Minibinder substitutions against a cAMP-binding domain from Laceyella

The target was a Laceyella cAMP-binding domain of the kind found in CRP and in the regulatory subunits of cAMP-dependent protein kinases.

Target sequence: MEKAIQTFLSQCPNDQWIEHHPVQMEPEKVYIIQVGYGTLWETKEDGNHVLLDVLQEGSIFEVPFIPDRTCEFHPHSPVQVSICDWREVLHSPIAASVIAELRKYWTRVQTLQMIKHNKFVEDRLIQFLFFLAQPFQSKTNEHQLALPFPITHEELAAAILSTRATITRCLSQLRRECKIDYFQKQGKRYILLTNRFIHSLMSTQPEICLAKLTPSTNISKAKRIS

Starting minibinder sequence: MKPEAEAEIIGENEIRVRIRKGKYKNTLTIEFDVKDDIEDYEIVIFVFPNFDGKLYAIIFAKRKGSDELIFLKLTELPES

Predicted starting complex, target first:
Amino acid sequence: MEKAIQTFLSQCPNDQWIEHHPVQMEPEKVYIIQVGYGTLWETKEDGNHVLLDVLQEGSIFEVPFIPDRTCEFHPHSPVQVSICDWREVLHSPIAASVIAELRKYWTRVQTLQMIKHNKFVEDRLIQFLFFLAQPFQSKTNEHQLALPFPITHEELAAAILSTRATITRCLSQLRRECKIDYFQKQGKRYILLTNRFIHSLMSTQPEICLAKLTPSTNISKAKRIS
Amino acid sequence: MKPEAEAEIIGENEIRVRIRKGKYKNTLTIEFDVKDDIEDYEIVIFVFPNFDGKLYAIIFAKRKGSDELIFLKLTELPES
């Protein structure tokens, strides 16, 4: 997140959200997560829940104003958030930067819709697990790709428009294929995406390249022949 | 066009990887903390398209003489 945006945000109203306590979202606000992470959900009038995105430190997001639908943020850690009025953002020197970040956010929301359009539930699950893992990989020194929070079979089913029973069966199959595994942390079970899972994302003909690790570019430039 | 990559050691536990396939490219700084000499590794990169229409790269490290791939990073290769 740009320094200019962070400077502006230090002057905006802030709030603290408690882990596992859902927060109602307001359509005329822009939200910026300073610390923590969570999931953003849309609830239809009929009570069905739809995941919009997974959000982390540095995420800038908003919700649309749509009658008969409400949006809730579900903290999976303690969250510190800046809450800016859209009018204040639009009249600020960082408006263009915020709009660029919101376009990235909306692209992720659209990607989730594309996942839901896949005809086969197993494919939706694989694509969704990949989608979930992407936002958090840059924050760890671990050489493993894992989901950032314990997610239930019921939550997975809601996210990709399936049933709990189908998700359980699909996950069992993925585990038998050694594409996923589980690990325990603080009494909670997390999904690990194995190297076999990562390889399964590739086409039948992935392109491979190798790079030798070399000392700094200064040494390489010194050896260069004109 | 086949993908190409360069990798350099820029710190004790830090490398820079540059990846290019035609007009698609990215440059990444990756923390790579190993107990061995970091120079004993090479970087293996897989480039593939995804259902979302984007091009991705998965970056692994491999110790010379080993078949084991150590996951480092998954990144998009945006069009420049």

All structures and outcomes described here were computed by a model, and none was measured in an experiment.

Trial 1, I43A in the binder's fourth strand, scored far below the starting design. The isoleucine had formed a backbone hydrogen bond with target A211 and rested against A211 and L213. With alanine, the model could not place the binder reliably. Alanine keeps the same backbone groups, so the missing hydrophobic bulk was the likely cause.

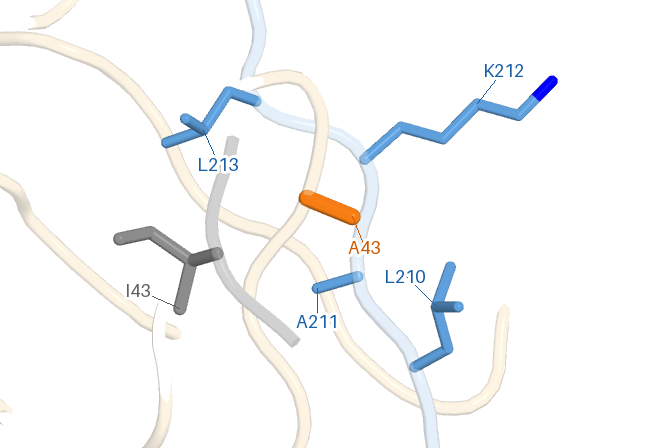
I43A near target A211 and L213, with the old side chain in gray, the new one in orange and target residues in blue. The close-ups each come from a single predicted structure, whose polar contacts are dashed; some don't hold up in repeat predictions, and the text doesn't count them.

Trial 2, I58K in the fifth strand, was predicted to weaken binding greatly. The isoleucine had packed against I198 on a target helix, and the variant had no dependable bound arrangement. Burying a charged lysine against this nonpolar surface was probably too costly.

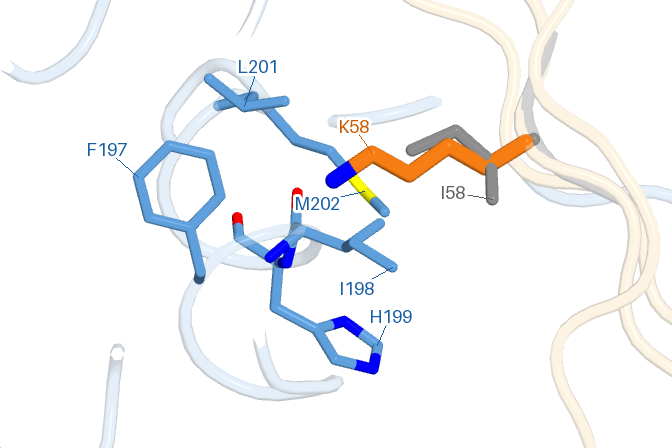
I58K, laid onto the earlier design's pose, near target I198, L201 and M202.

In trial 3, E8K/L72Y gave a poorer predicted binder. Position 8, in the first strand, had grazed target T214 and S216, and as lysine it grazed only T214. In the sixth strand, the tyrosine lay more fully against target H143 than the leucine had, but neighboring binder F71 lost its contact with target I198. The larger ring may have displaced F71, although neither substitution was tested alone.

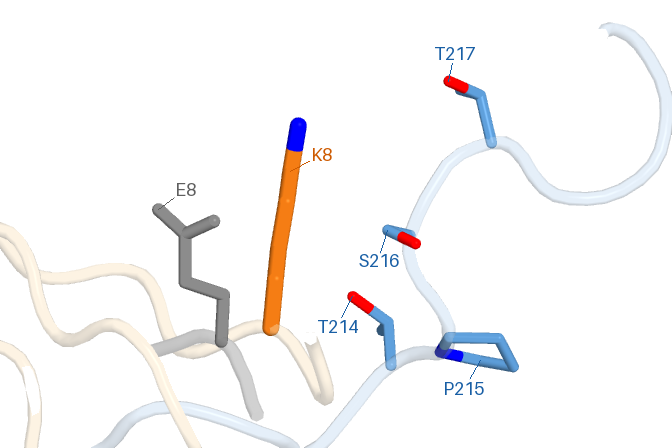
E8K beside target T214, P215 and S216.

Trial 4, R18N in the second strand, was predicted to be harmless but brought no gain. Neither side chain made lasting contact with the target, which probably explains the tolerance. Binder F71 lost its backbone hydrogen bond to target H143 without evident cost.

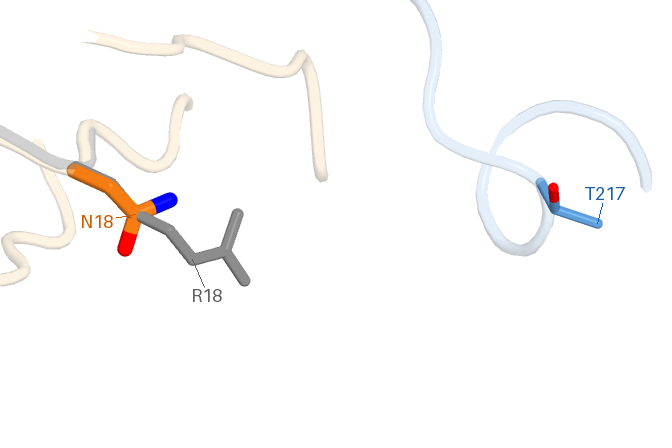
R18N with target T217.

Predicted binding was weaker in trial 5, K54S/K73Q. Binder K54, in the fifth strand, had brushed target T107, whereas serine had no consistent partner. In the sixth strand, position 73 traded light contact with target Q137 and S138 for light contact with T140. Binder L69 also lost its backbone hydrogen bond to target N195. The pair removed two positive charges, but the loss could not be assigned to either one.

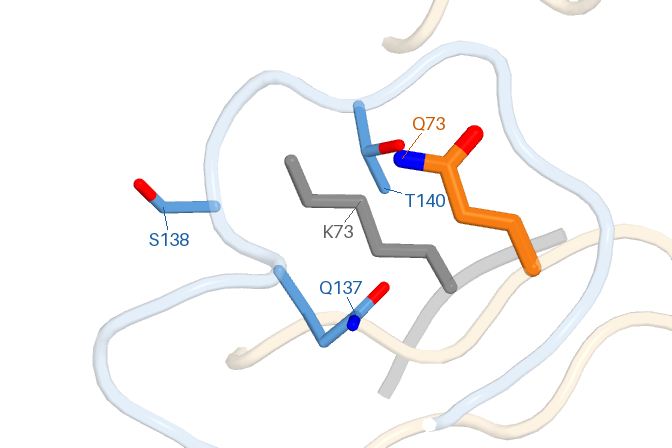
K73Q near target Q137, S138 and T140.

Trial 6, P3L/E4T near the binder's N-terminus, scored about level with the starting design. The proline had packed against target E207 and C209. Leucine kept those contacts, added I208 and formed a backbone hydrogen bond to E207, while position 4 still only skimmed C209. Binder I45 stopped packing against C209, which may have offset the gains.

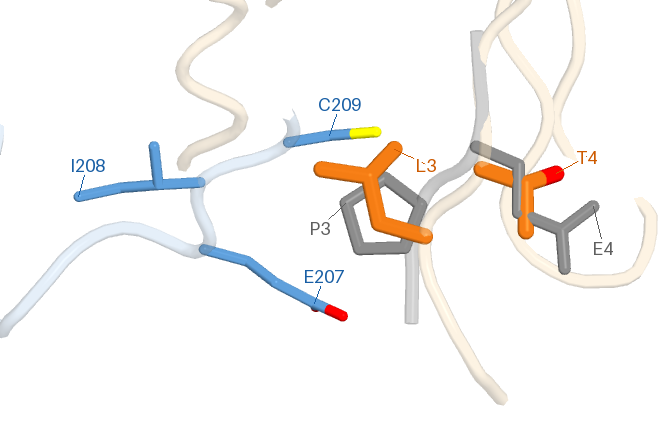
P3L/E4T alongside target E207, I208 and C209.

Trial 7, K73R, was predicted to strengthen binding, and this variant became the working design. The lysine had lightly touched target Q137 and S138, and the arginine lightly touched only Q137, so the contacts did not explain the gain. Arginine keeps the positive charge and offers more hydrogen-bond donors, which might suit this polar loop.

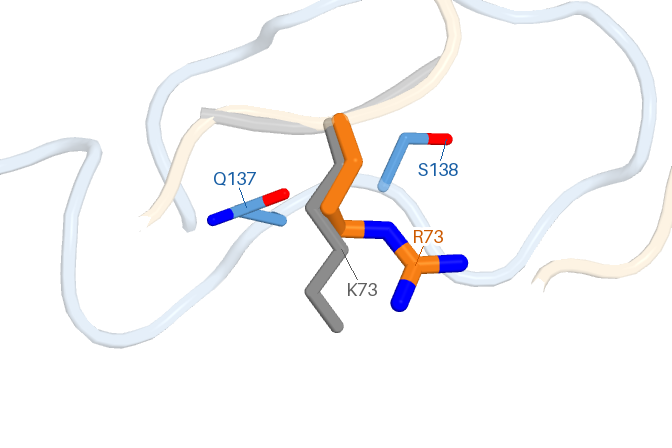
K73R beside target Q137 and S138.

Trial 8, I9Y in the first strand, scored below the working design. Backbone hydrogen bonds to target T214 and S216 survived, but the side chain left L213 and settled against I219. Binder A7 gained packing on L213, and K21 on E207 and C209. However, binder P3 lost E207 and C209, and I43 no longer packed against A211. The rigid ring may have fitted poorly beside L213 and shifted the neighboring strands.

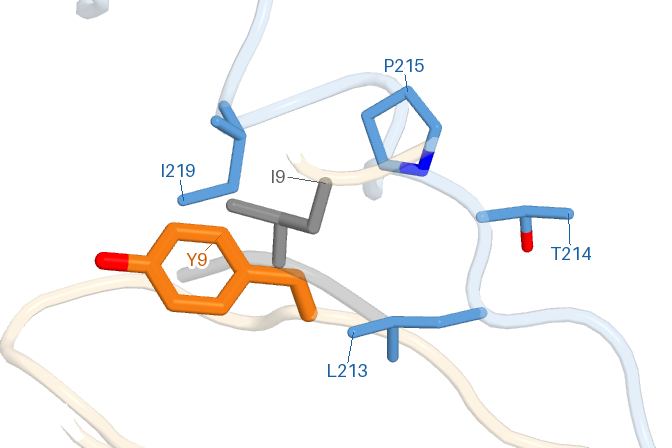
I9Y near target L213, T214 and I219.

Trial 9, F48H in the fourth strand, gave a far poorer predicted binder. The phenylalanine had lain against target M202 and P206, and with histidine the model found no convincing complex. Histidine is also aromatic, but its smaller, more polar ring was presumably a poor match for these nonpolar side chains.

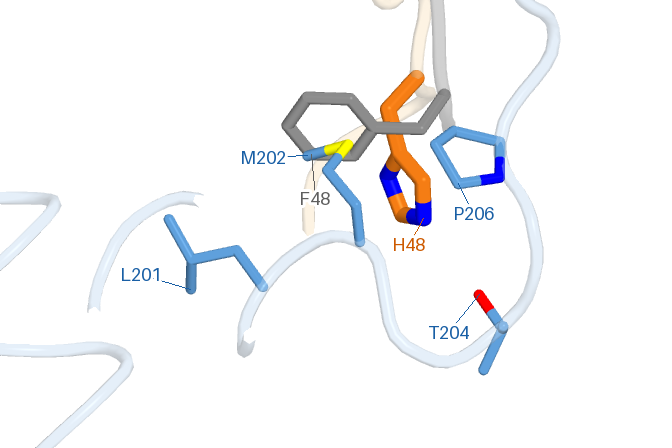
F48H near target L201, M202 and P206.

Trial 10, E31D in the third strand, left predicted binding essentially unchanged and was not kept. The glutamate had grazed target N141 and H143, and the shorter aspartate grazed only H143. Elsewhere, binder F51 gained contact with target T111. Shortening a peripheral side chain while keeping its charge appeared to matter little.

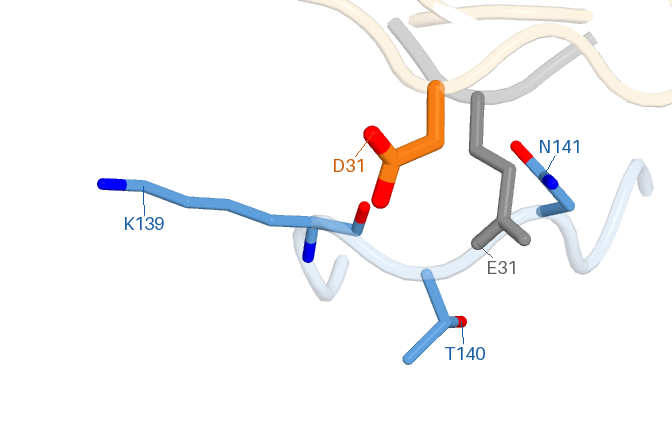
E31D near target K139, T140 and N141.

In trial 11, E4P/E42S was predicted to be very harmful. Position 4 stayed in faint contact with target C209, and position 42, in the fourth strand, went from brushing A211 to brushing both A211 and K212. Binder F60 gained target I198, but P3 came away from E207 and C209, and F48 from P206. Proline restricts the backbone and lacks an amide hydrogen, so it may have distorted the start of the first strand, though a role for E42S could not be excluded.

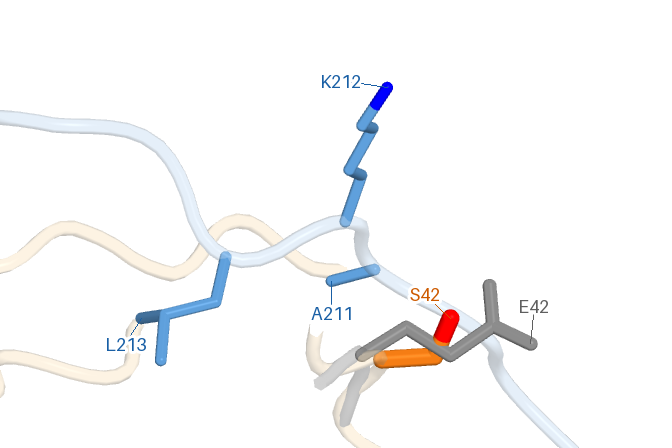
E42S beside target A211, K212 and L213.

Predicted binding was much weaker in trial 12, F46D. This fourth-strand phenylalanine had nestled among target H199, M202, P206 and I208, and the aspartate variant could not be docked with any certainty. A short, charged side chain probably both left this largely hydrophobic pocket unfilled and resisted burial.

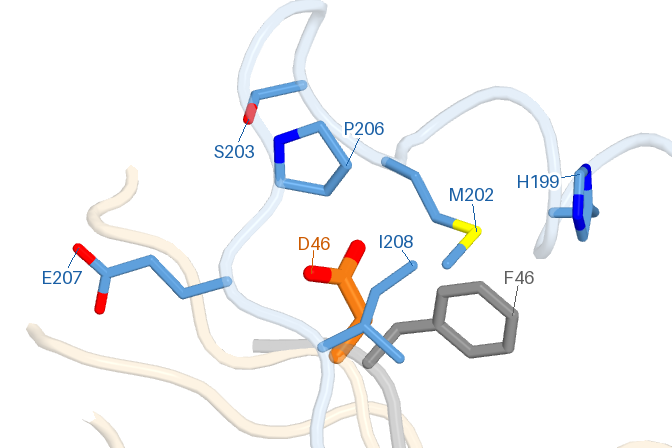
F46D among target H199, M202, P206 and I208.

Trial 13, L74I in the sixth strand, gave a better predicted binder and joined K73R in the working design. The leucine had packed against target F130 and Q137. Isoleucine kept F130 and the backbone hydrogen bond to Q137, but packed against I198 in place of Q137. Binder F60 also gained contact with target H199. Branching closer to the backbone suits a strand, and here it seemed to direct the side chain toward a more hydrophobic partner.

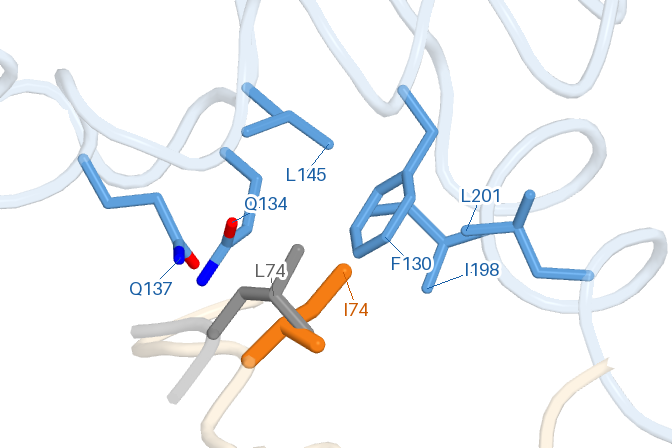
L74I near target F130, Q137 and I198.

Trial 14, E4T/I9M, scored above the working design, and both substitutions were carried forward. Threonine only skimmed target C209, as glutamate had. Methionine kept the packing on L213 and the backbone hydrogen bonds to T214 and S216, but no longer packed against T214. Binder I38 gained contact with L213 while I43 lost it, and F71 formed a backbone hydrogen bond to H143. Flexible methionine may have fitted beside L213 where tyrosine had not, and threonine generally favors strands, but neither was tested alone.

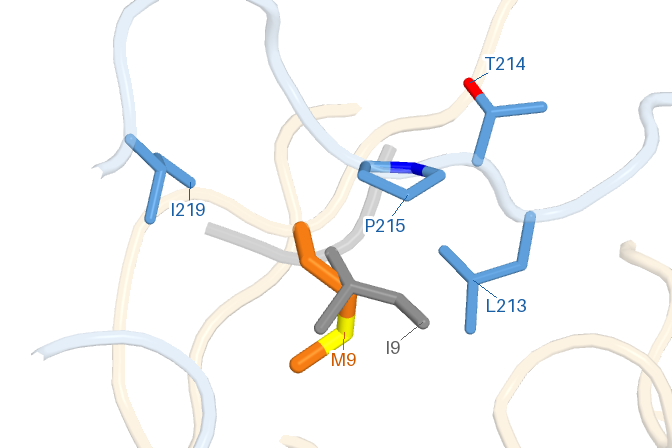
I9M near target L213, T214 and P215.

Trial 15, F48W, was predicted to weaken binding. Tryptophan retained the phenylalanine's packing against target L201, M202 and P206 and added a hydrogen bond to the L201 backbone, so the contacts did not account for the decline. Together with the larger loss from histidine, this suggested a site that suited the size and nonpolar character of phenylalanine.

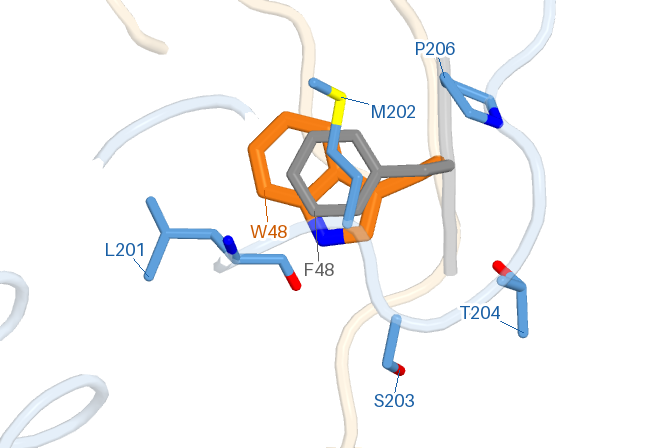
F48W near target L201, M202 and P206.

Trial 16, I45V/F60Y, scored below the working design. In the fourth strand, valine preserved the backbone hydrogen bond and packing with target C209. In the fifth, tyrosine stayed against target H199 and added a hydrogen bond to it, and binder N50 gained one to target Q127. However, binder I43 lost its packing on A211, F46 lost H199, and L69 lost its backbone hydrogen bond to N195. The new polar contacts apparently did not make up for these losses, and the two substitutions' effects could not be separated.

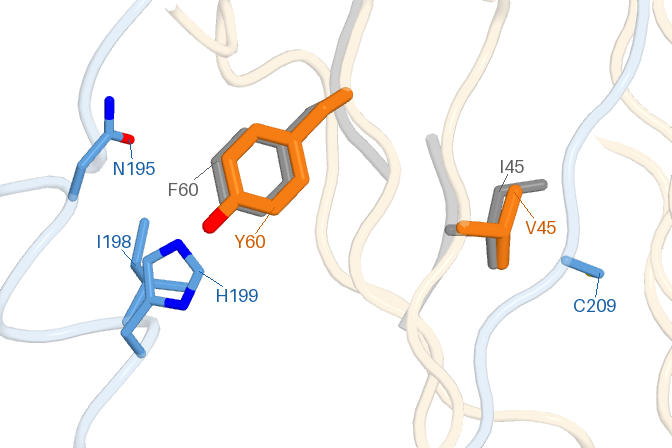
I45V/F60Y with target I198, H199 and C209.

The best design overall was the one from trial 14, carrying E4T/I9M/K73R/L74I. It scored far above the starting design, and its interface was modelled with confidence.

Final minibinder sequence: MKPTAEAEMIGENEIRVRIRKGKYKNTLTIEFDVKDDIEDYEIVIFVFPNFDGKLYAIIFAKRKGSDELIFLRITELPES

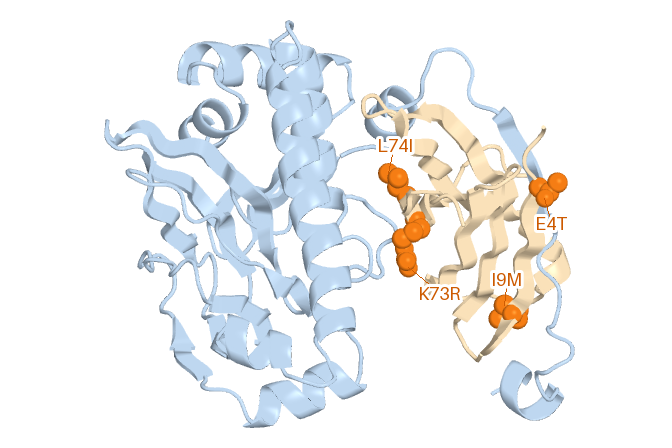
The final complex, with the target in pale blue, the binder in pale orange and side chains that differ from the start as orange spheres.

Overall, the predictions favored a binder that paired backbone to backbone with the target, through I43, I45 and V47 along target A211, C209 and E207, and through A7 and M9 along T214 and S216. Hydrophobic side chains accompanied this pairing, with isoleucine preferred to alanine at binder position 43, and isoleucine or methionine at position 9 against target L213.

The target surface around I198, H199, M202, P206 and I208 favored nonpolar partners of the right shape: phenylalanine at binder positions 46 and 48, and isoleucine at 58 and 74, the last also reaching target F130. At the polar edge by target Q137, arginine was preferred to lysine at binder position 73.

The predictions argued most strongly against charged or polar side chains at binder positions 46, 48 and 58 and against shrinking I43. Tyrosine at 9 and tryptophan at 48 were also disfavored, as was proline at 4, though only in a paired substitution. Peripheral positions 18 and 31 tolerated the changes tried, and extra hydrogen bonds did not by themselves ensure stronger predicted binding.